Researcher: How does a binder grip a surface that mixes greasy side chains with charged ones, when burying the first is favorable and stripping water from the second is costly? Our target is fungal cytochrome b-c1 complex subunit 7, and our binder is a nanobody.

Target sequence: MSAPHFASFIIKRPWLYRVFEPISKWYTNAAGYRKLGLKADDLIPEESDIVLQALKRLPPKEAYDRIFRIRRAVQCSVSHQLLPREEQTKPEEDVEYLGPIIREIEAEAKERADLESLSIKKRH

Starting nanobody: EVQLVESGGGLVQAGESLRLSCAASGSLSSMDILGWYRQPPGKQREGVAAIAFTGITAYAESVKGRFAISKANAKNTVYLQMNSLRPEDTAVYYCKVFRGYGDYWGQGTQVTVSS

Predicted starting complex, target first:
């Protein structure tokens, strides 16, 4: 088994990094978003109703902290600077704070659809 | 990967306005931080403006109140409106996209402001 082929495959498809957690942590340590003080979940696109709903469920402190991290990252980008190393996101701080809520909302939608399916069957 | 193409540069007189555009060949994402940078003659590249996917913006002090950054998600385009231009705004202007896994730069567009 060629490890270079496997690593090259993953590098070309960044969405697969979540499936390969040990490699994903190594790659995200090298990625620039942590140097700007961001977390991986800060980068989830805000384009679906499910993600927008999940954002509304964030505890107030987490919602404030998310906006603060994004503001800080934008300012670093304008200043063409990185955060000091001690302020950069550490791997253990890069926790899933939004992903679990998204999955919870998806599970609720599936449960609702299953119940609707049962209602239709009863009419037969 | 994202490829960026700047346009809208040119020669203008002090006090006039220009609007720069940066078109992305790939989809811009709500997770991108987009920015404009400039390199004046004989000086190092400096930041001008940036906009996050939430609409949060930041500006260099030298351009606050004169420049405005915006984006049009449907057109995969970032704009820099430059008003009340001064000779010291003369530079090559670059578009940058930060996508969490790397920076992507355009080739630059020349802006020259004559007195």
């Amino acid at each position: 088994m060629s490890a270079p082929h496997f690593a090259s495959f993953i590098i070309k498809r960044p969405w697969l990094y979540r499936v390969f957690e040990p490699i994903s942590k190594w790659y995200t340590n090298a990625a620039g978003y942590r140097k700007l003080g961001l977390k991986a979940d800060d980068l989830i696109p805000e384009e679906s109703d499910i993600v927008l709903q999940a954002l509304k469920r964030l505890p107030p402190k987490e919602a404030y902290d998310r906006i603060f991290r994004i503001r800080r990252a934008v300012q670093c980008s304008v200043s063409h600077q990185l955060l000091p190393r001690e302020e950069q996101t550490k791997p253990e701080e890069d926790v899933e704070y939004l992903g679990p809520i998204i999955r919870e909302i998806e599970a609720e939608a599936k449960e609702r659809a299953d119940l609707e399916s049962l209602s239709i069957k009863k009419r037969h | 990967e994202v490829q960026l193409v700047e346009s809208g540069g040119g020669l203008v007189q002090a006090g006039e306005s220009l609007r720069l555009s940066c078109a992305a060949s790939g989809s811009l994402s709500s997770m991108d931080i987009l920015g404009w940078y400039r390199q004046p003659p004989g000086k190092q590249r400096e930041g001008v403006a940036a906009i996050a996917f939430t609409g949060i913006t930041a500006y260099a002090e030298s351009v606050k109140g004169r420049f405005a950054i915006s984006k049009a998600n449907a057109k995969n385009t970032v704009y820099l409106q430059m008003n009340s231009l001064r000779p010291e705004d003369t530079a090559v202007y670059y578009c940058k996209v930060f996508r969490g896994y790397g920076d992507y730069w355009g080739q630059g567009t020349q802006v020259t402001v004559s007195s």

Modeller: The structures here are computed, and each outcome comes from assessing their interfaces, with nothing measured. Numbering runs sequentially along each chain and follows no antibody scheme. Every step makes replacements in the nanobody and is compared with the reference, the best design so far.

Researcher: What does A58Q+G100H do, in CDR2 and CDR3?

Modeller: The starting nanobody has no reliable placement on the target, so the old contacts are unknown. The pair is predicted to impair binding. The variant cannot be placed either, leaving the cause open.

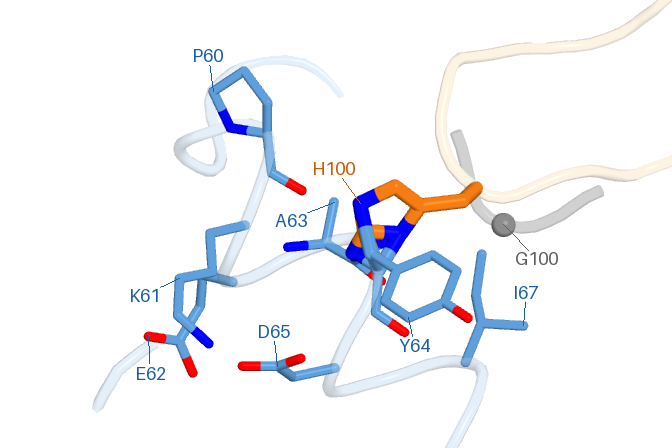
G100H near target Y64, D65 and I67, with the old binder overlaid on the new pose, the old side chain gray, the new one orange and target residues blue. In every panel, a dashed line is a polar contact in that particular model; the text goes by what most predictions agree on, which may be fewer bonds.

Researcher: And S30G+I33V+A52P+F98R, across all three loops?

Modeller: Again the old contacts are unknown. These replacements are expected to hurt binding, and there is no trustworthy geometry to explain why.

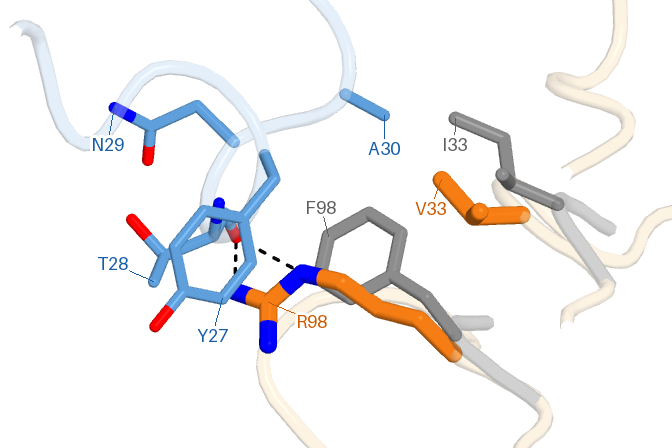
F98R and I33V near target Y27, T28 and N29, with the old binder overlaid on the new pose.

Researcher: What about A50V+Y101F, in CDR2 and CDR3?

Modeller: Neither old residue has assignable partners. This step is predicted to improve binding and becomes the reference. A defined complex emerges, with V50 against target V74, S77 and V78, and F101 against target A31. Added nonpolar contact may anchor it, though neither replacement can be credited alone.

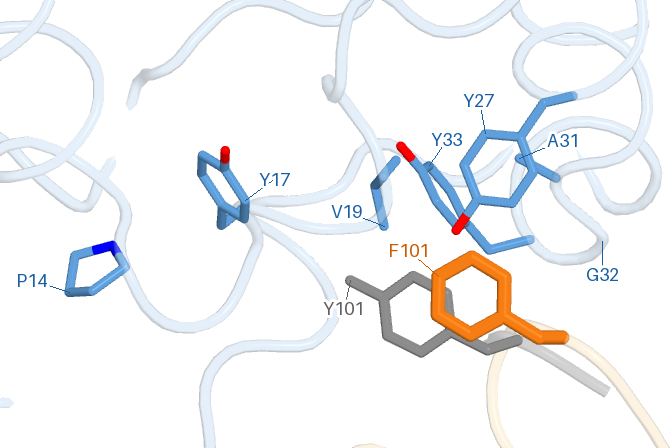
Y101F with target A31, G32 and Y33.

Researcher: From there, V50I+K96L?

Modeller: V50 rests on that helical patch around target V74, while K96 in CDR3 has no consistent partner. Affinity is expected to fall sharply. The placement becomes uncertain, perhaps because isoleucine crowds the patch or because the lysine supports its own loop.

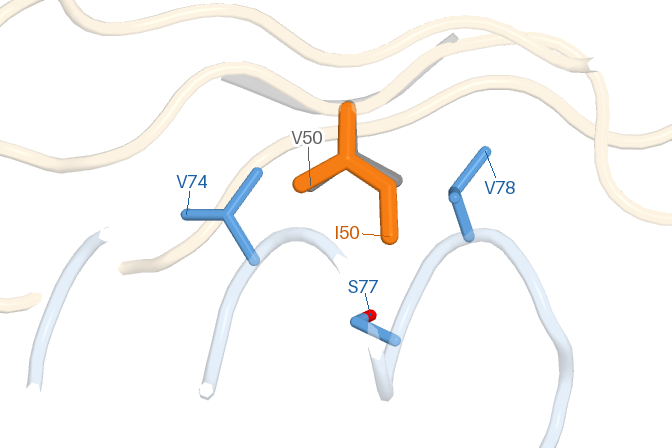
V50I overlaid on the earlier pose, beside target V74, S77 and V78.

Researcher: What happens with I56D?

Modeller: I56 in CDR2 lies against target I67, I70 and R71. The replacement is predicted to be strongly deleterious, and no dependable pose remains. Burying a carboxylate beside two isoleucines probably costs more than the nearby arginine can repay.

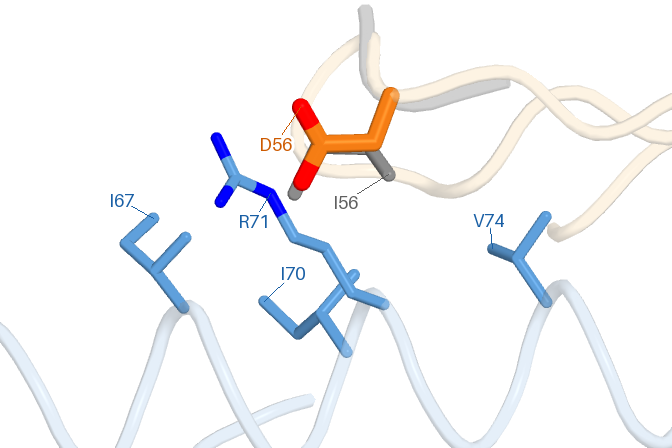
I56D overlaid on the earlier pose, beside target I67, I70 and R71.

Researcher: How about V50F+T57M+Y59E+G100S?

Modeller: V50 sits on its patch, T57 and Y59 graze target V74 and V78 respectively, and G100 forms backbone-to-backbone hydrogen bonds with target G32 and Y33. The set is predicted to impair binding severely. The nanobody loses its defined position. Crowding at 50 or lost glycine flexibility at 100 could contribute, but the effects cannot be separated.

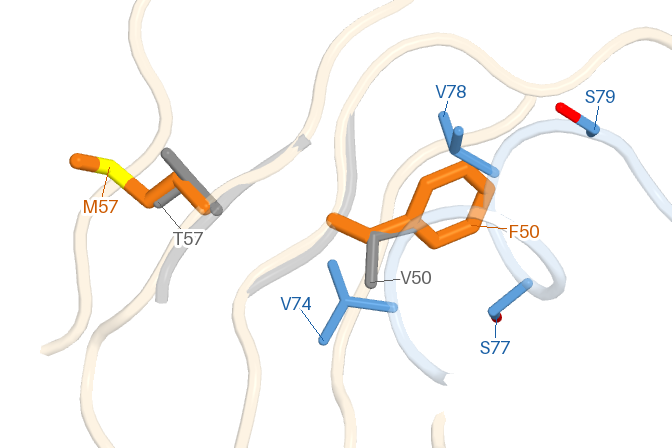
V50F and T57M overlaid on the earlier pose, beside target V74, S77 and V78.

Researcher: And S30W, in CDR1?

Modeller: S30 touches target P45 and hydrogen-bonds to the backbone of target E46. Tryptophan is expected to reduce affinity. Its contacts are unresolved, but it plausibly sacrifices that bond and fits poorly against the loop.

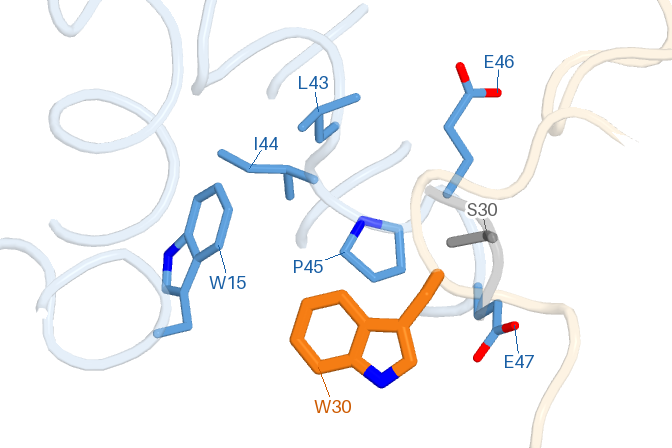
S30W overlaid on the earlier pose, beside target P45, E46 and E47.

Researcher: What does M31N+F101W do?

Modeller: M31 in CDR1 leans on target L43, and F101 on target A31. The pair is expected to hurt binding. No reliable arrangement results, so lost hydrophobic contact and an oversized ring are only candidate explanations.

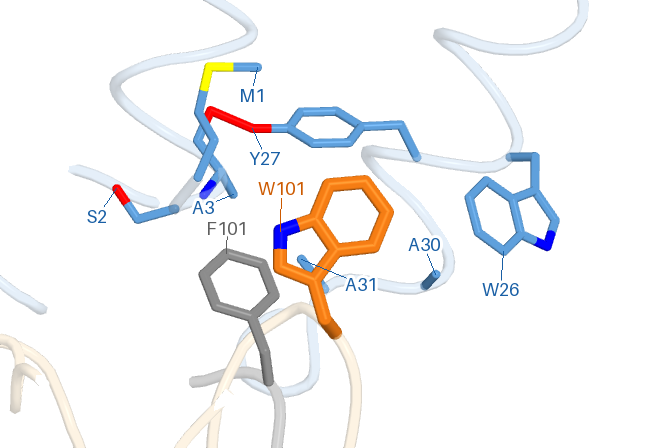
F101W with target W26, Y27, A30 and A31.

Researcher: What about D32I?

Modeller: D32 in CDR1 has no lasting contact with the target. This replacement is predicted to improve binding greatly and is carried forward. I32 settles against target L43, suggesting that this spot suits a hydrocarbon better than a charge. Its neighbors shift too: S29 hydrogen-bonds to and rests on target E47, and I33 reaches target V74. Meanwhile S30, M31 and I56 give up packing with target P45, L43 and I67, respectively.

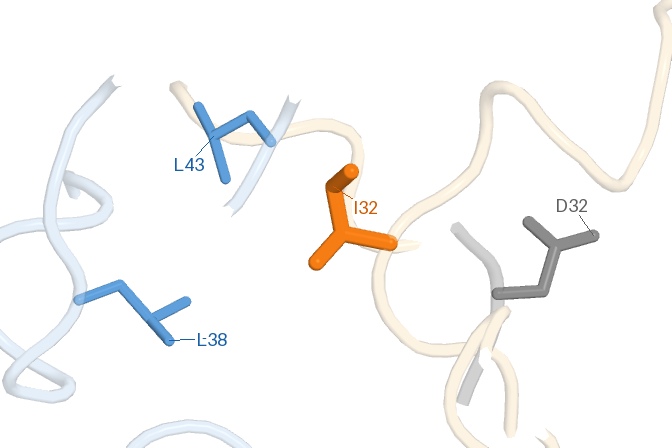
D32I with target L38 and L43.

Researcher: And S27R+I33L+L34V+T57I?

Modeller: S27 hydrogen-bonds to target E47, I33 contacts target A73, V74 and S77, L34 has no regular partner, and T57 brushes target V74. The combination is expected to enhance affinity and becomes the reference. R27 only skims target E47, L33 keeps target A73 and V74, and V34 and I57 engage as little as their predecessors. Elsewhere, framework Y37 gains a hydrogen bond to target S77 and F53 meets target P45, while A58 leaves target V74. The benefit may therefore come from a reseating of the nanobody, with no single replacement identifiable as the cause.

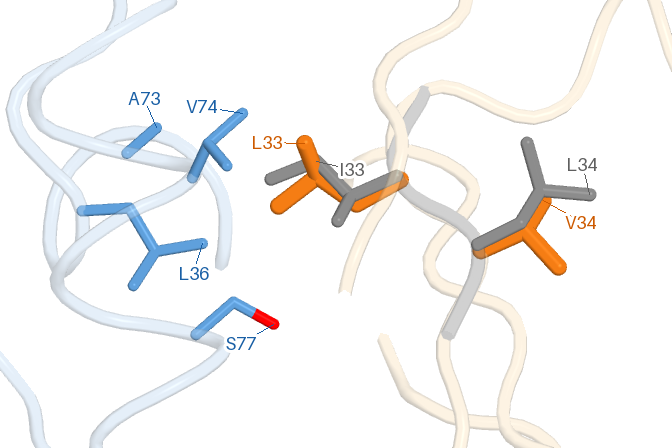
I33L and L34V with target L36, A73, V74 and S77.

Researcher: What happens with I32R?

Modeller: I32 rests on target L43. Arginine is predicted to be deleterious. It still reaches that leucine, and T54 gains target I70, but F53 loses target P45. Since isoleucine outperforms both aspartate and arginine, this position probably disfavors charge of either sign.

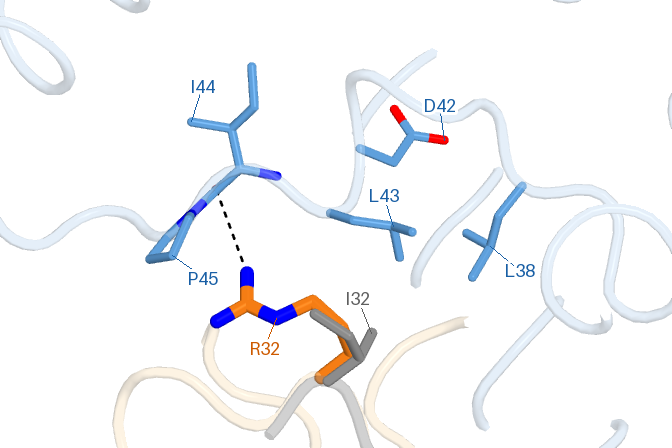
I32R with target L38, D42 and L43.

Researcher: How about F53K, in CDR2?

Modeller: The F53 ring lies against target P45, E46 and I70. The replacement is predicted to be neutral, so the reference stays. K53 forms a salt bridge with target E46 and hydrogen bonds to the backbone of target D42 and I44, while R27 and I32 add packing. Losing the ring and approaching the positive target R66 may cancel those gains.

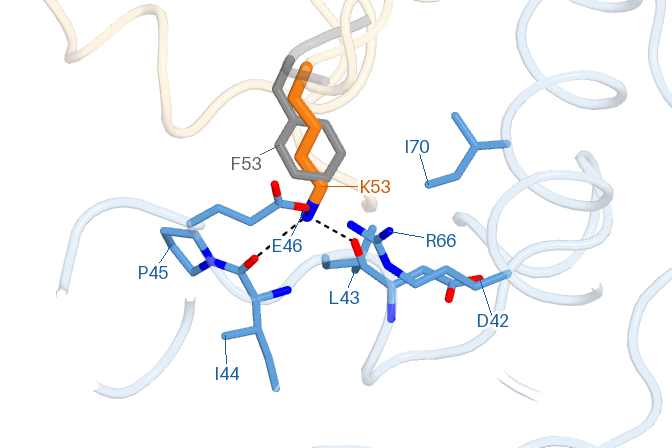
F53K with target D42, I44, E46 and R66.

Researcher: And L33K+A52V+F53L+Y59I?

Modeller: L33 contacts target A73 and V74, and F53 covers target P45, E46 and I70. A52 grazes target I70 and V74, and Y59 grazes target V78. A large loss of affinity is expected. The pose becomes unreliable. A lysine against the nonpolar helix face is one plausible cause, though the other replacements may matter too.

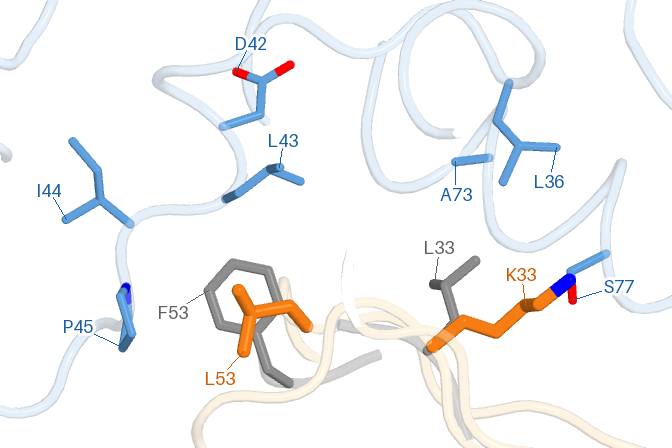
F53L and L33K overlaid on the earlier pose, beside target P45, A73 and S77.

Researcher: What does F98E do?

Modeller: F98 in CDR3 nestles against target G32, Y33 and L36. Glutamate is predicted to impair binding greatly. E98 finds no stable partner, and F53 loses target E46, although A58 regains target V74. A charged side chain apparently cannot stand in for the ring's broad nonpolar surface.

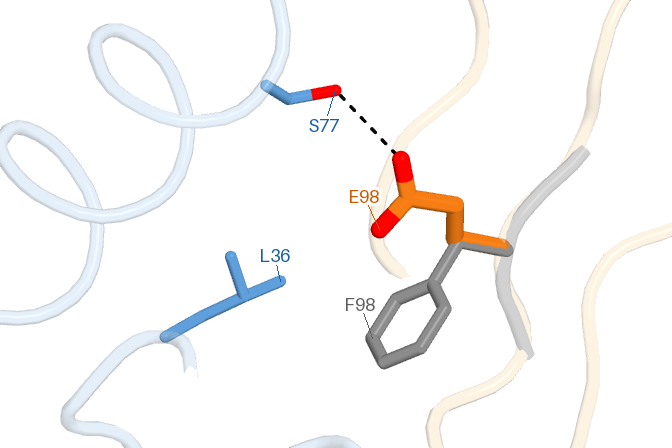
F98E near target L36 and S77, with the old binder overlaid on the new pose.

Researcher: What about T54V?

Modeller: T54 in CDR2 lightly touches target E46, R66 and I70. Predicted binding is essentially unchanged, and threonine stays. V54 packs against target I70 while F53 loses target E46, possibly an even trade.

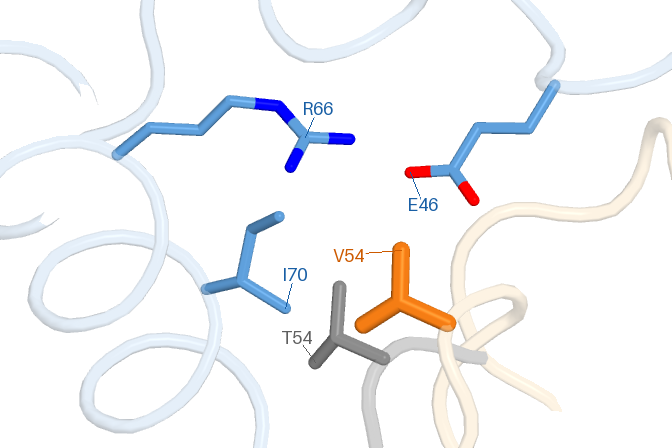
T54V with target E46, R66 and I70.

Researcher: And A58I?

Modeller: A58 sits against target V78. Isoleucine is expected to reduce affinity. It touches more of the target, spanning V74, Q75 and V78, so the contacts alone do not explain the result.

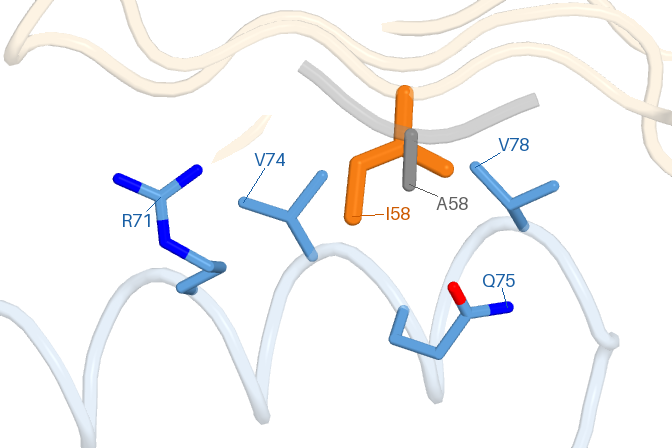
A58I with target V74, Q75 and V78.

Researcher: Which design comes out best overall?

Modeller: The one carrying S27R+D32I+I33L+L34V+A50V+T57I+Y101F, which has a confidently modelled interface and is predicted to bind far better than the start.

Final nanobody: EVQLVESGGGLVQAGESLRLSCAASGRLSSMILVGWYRQPPGKQREGVAVIAFTGIIAYAESVKGRFAISKANAKNTVYLQMNSLRPEDTAVYYCKVFRGFGDYWGQGTQVTVSS

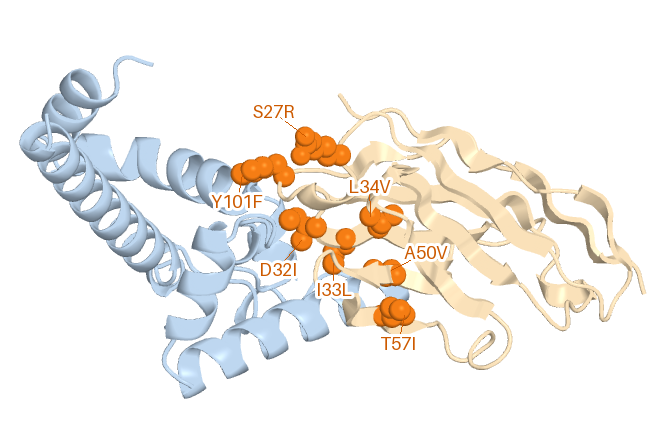
The whole final complex, with the target pale blue, the binder pale orange and side chains that differ from the start as orange spheres.

Researcher: So what does this target want from a binder?

Modeller: The predictions favor a closely fitted nonpolar interface supported by hydrogen bonds. Binder L33, V50, I56 and a small A58 cover the target helix from I70 to V78. An aliphatic I32 meets target L43, while the rings of F98 and F101 cover the target stretch from A31 to L36, where binder G100 bonds to the backbone of target Y33. Binder S29 and Y37 hydrogen-bond to target E47 and S77 respectively, and framework Y37 and W105 rest on target H80.

There is latitude at binder position 53, which accepts phenylalanine or lysine, and at 54, which accepts threonine or valine. Single replacements argue against charge at 32, acidic residues at 56 and 98, tryptophan at 30 and isoleucine at 58. Going larger than valine at 50, replacing G100 or putting lysine at 33 also looks unfavorable, though that evidence comes only from combined replacements.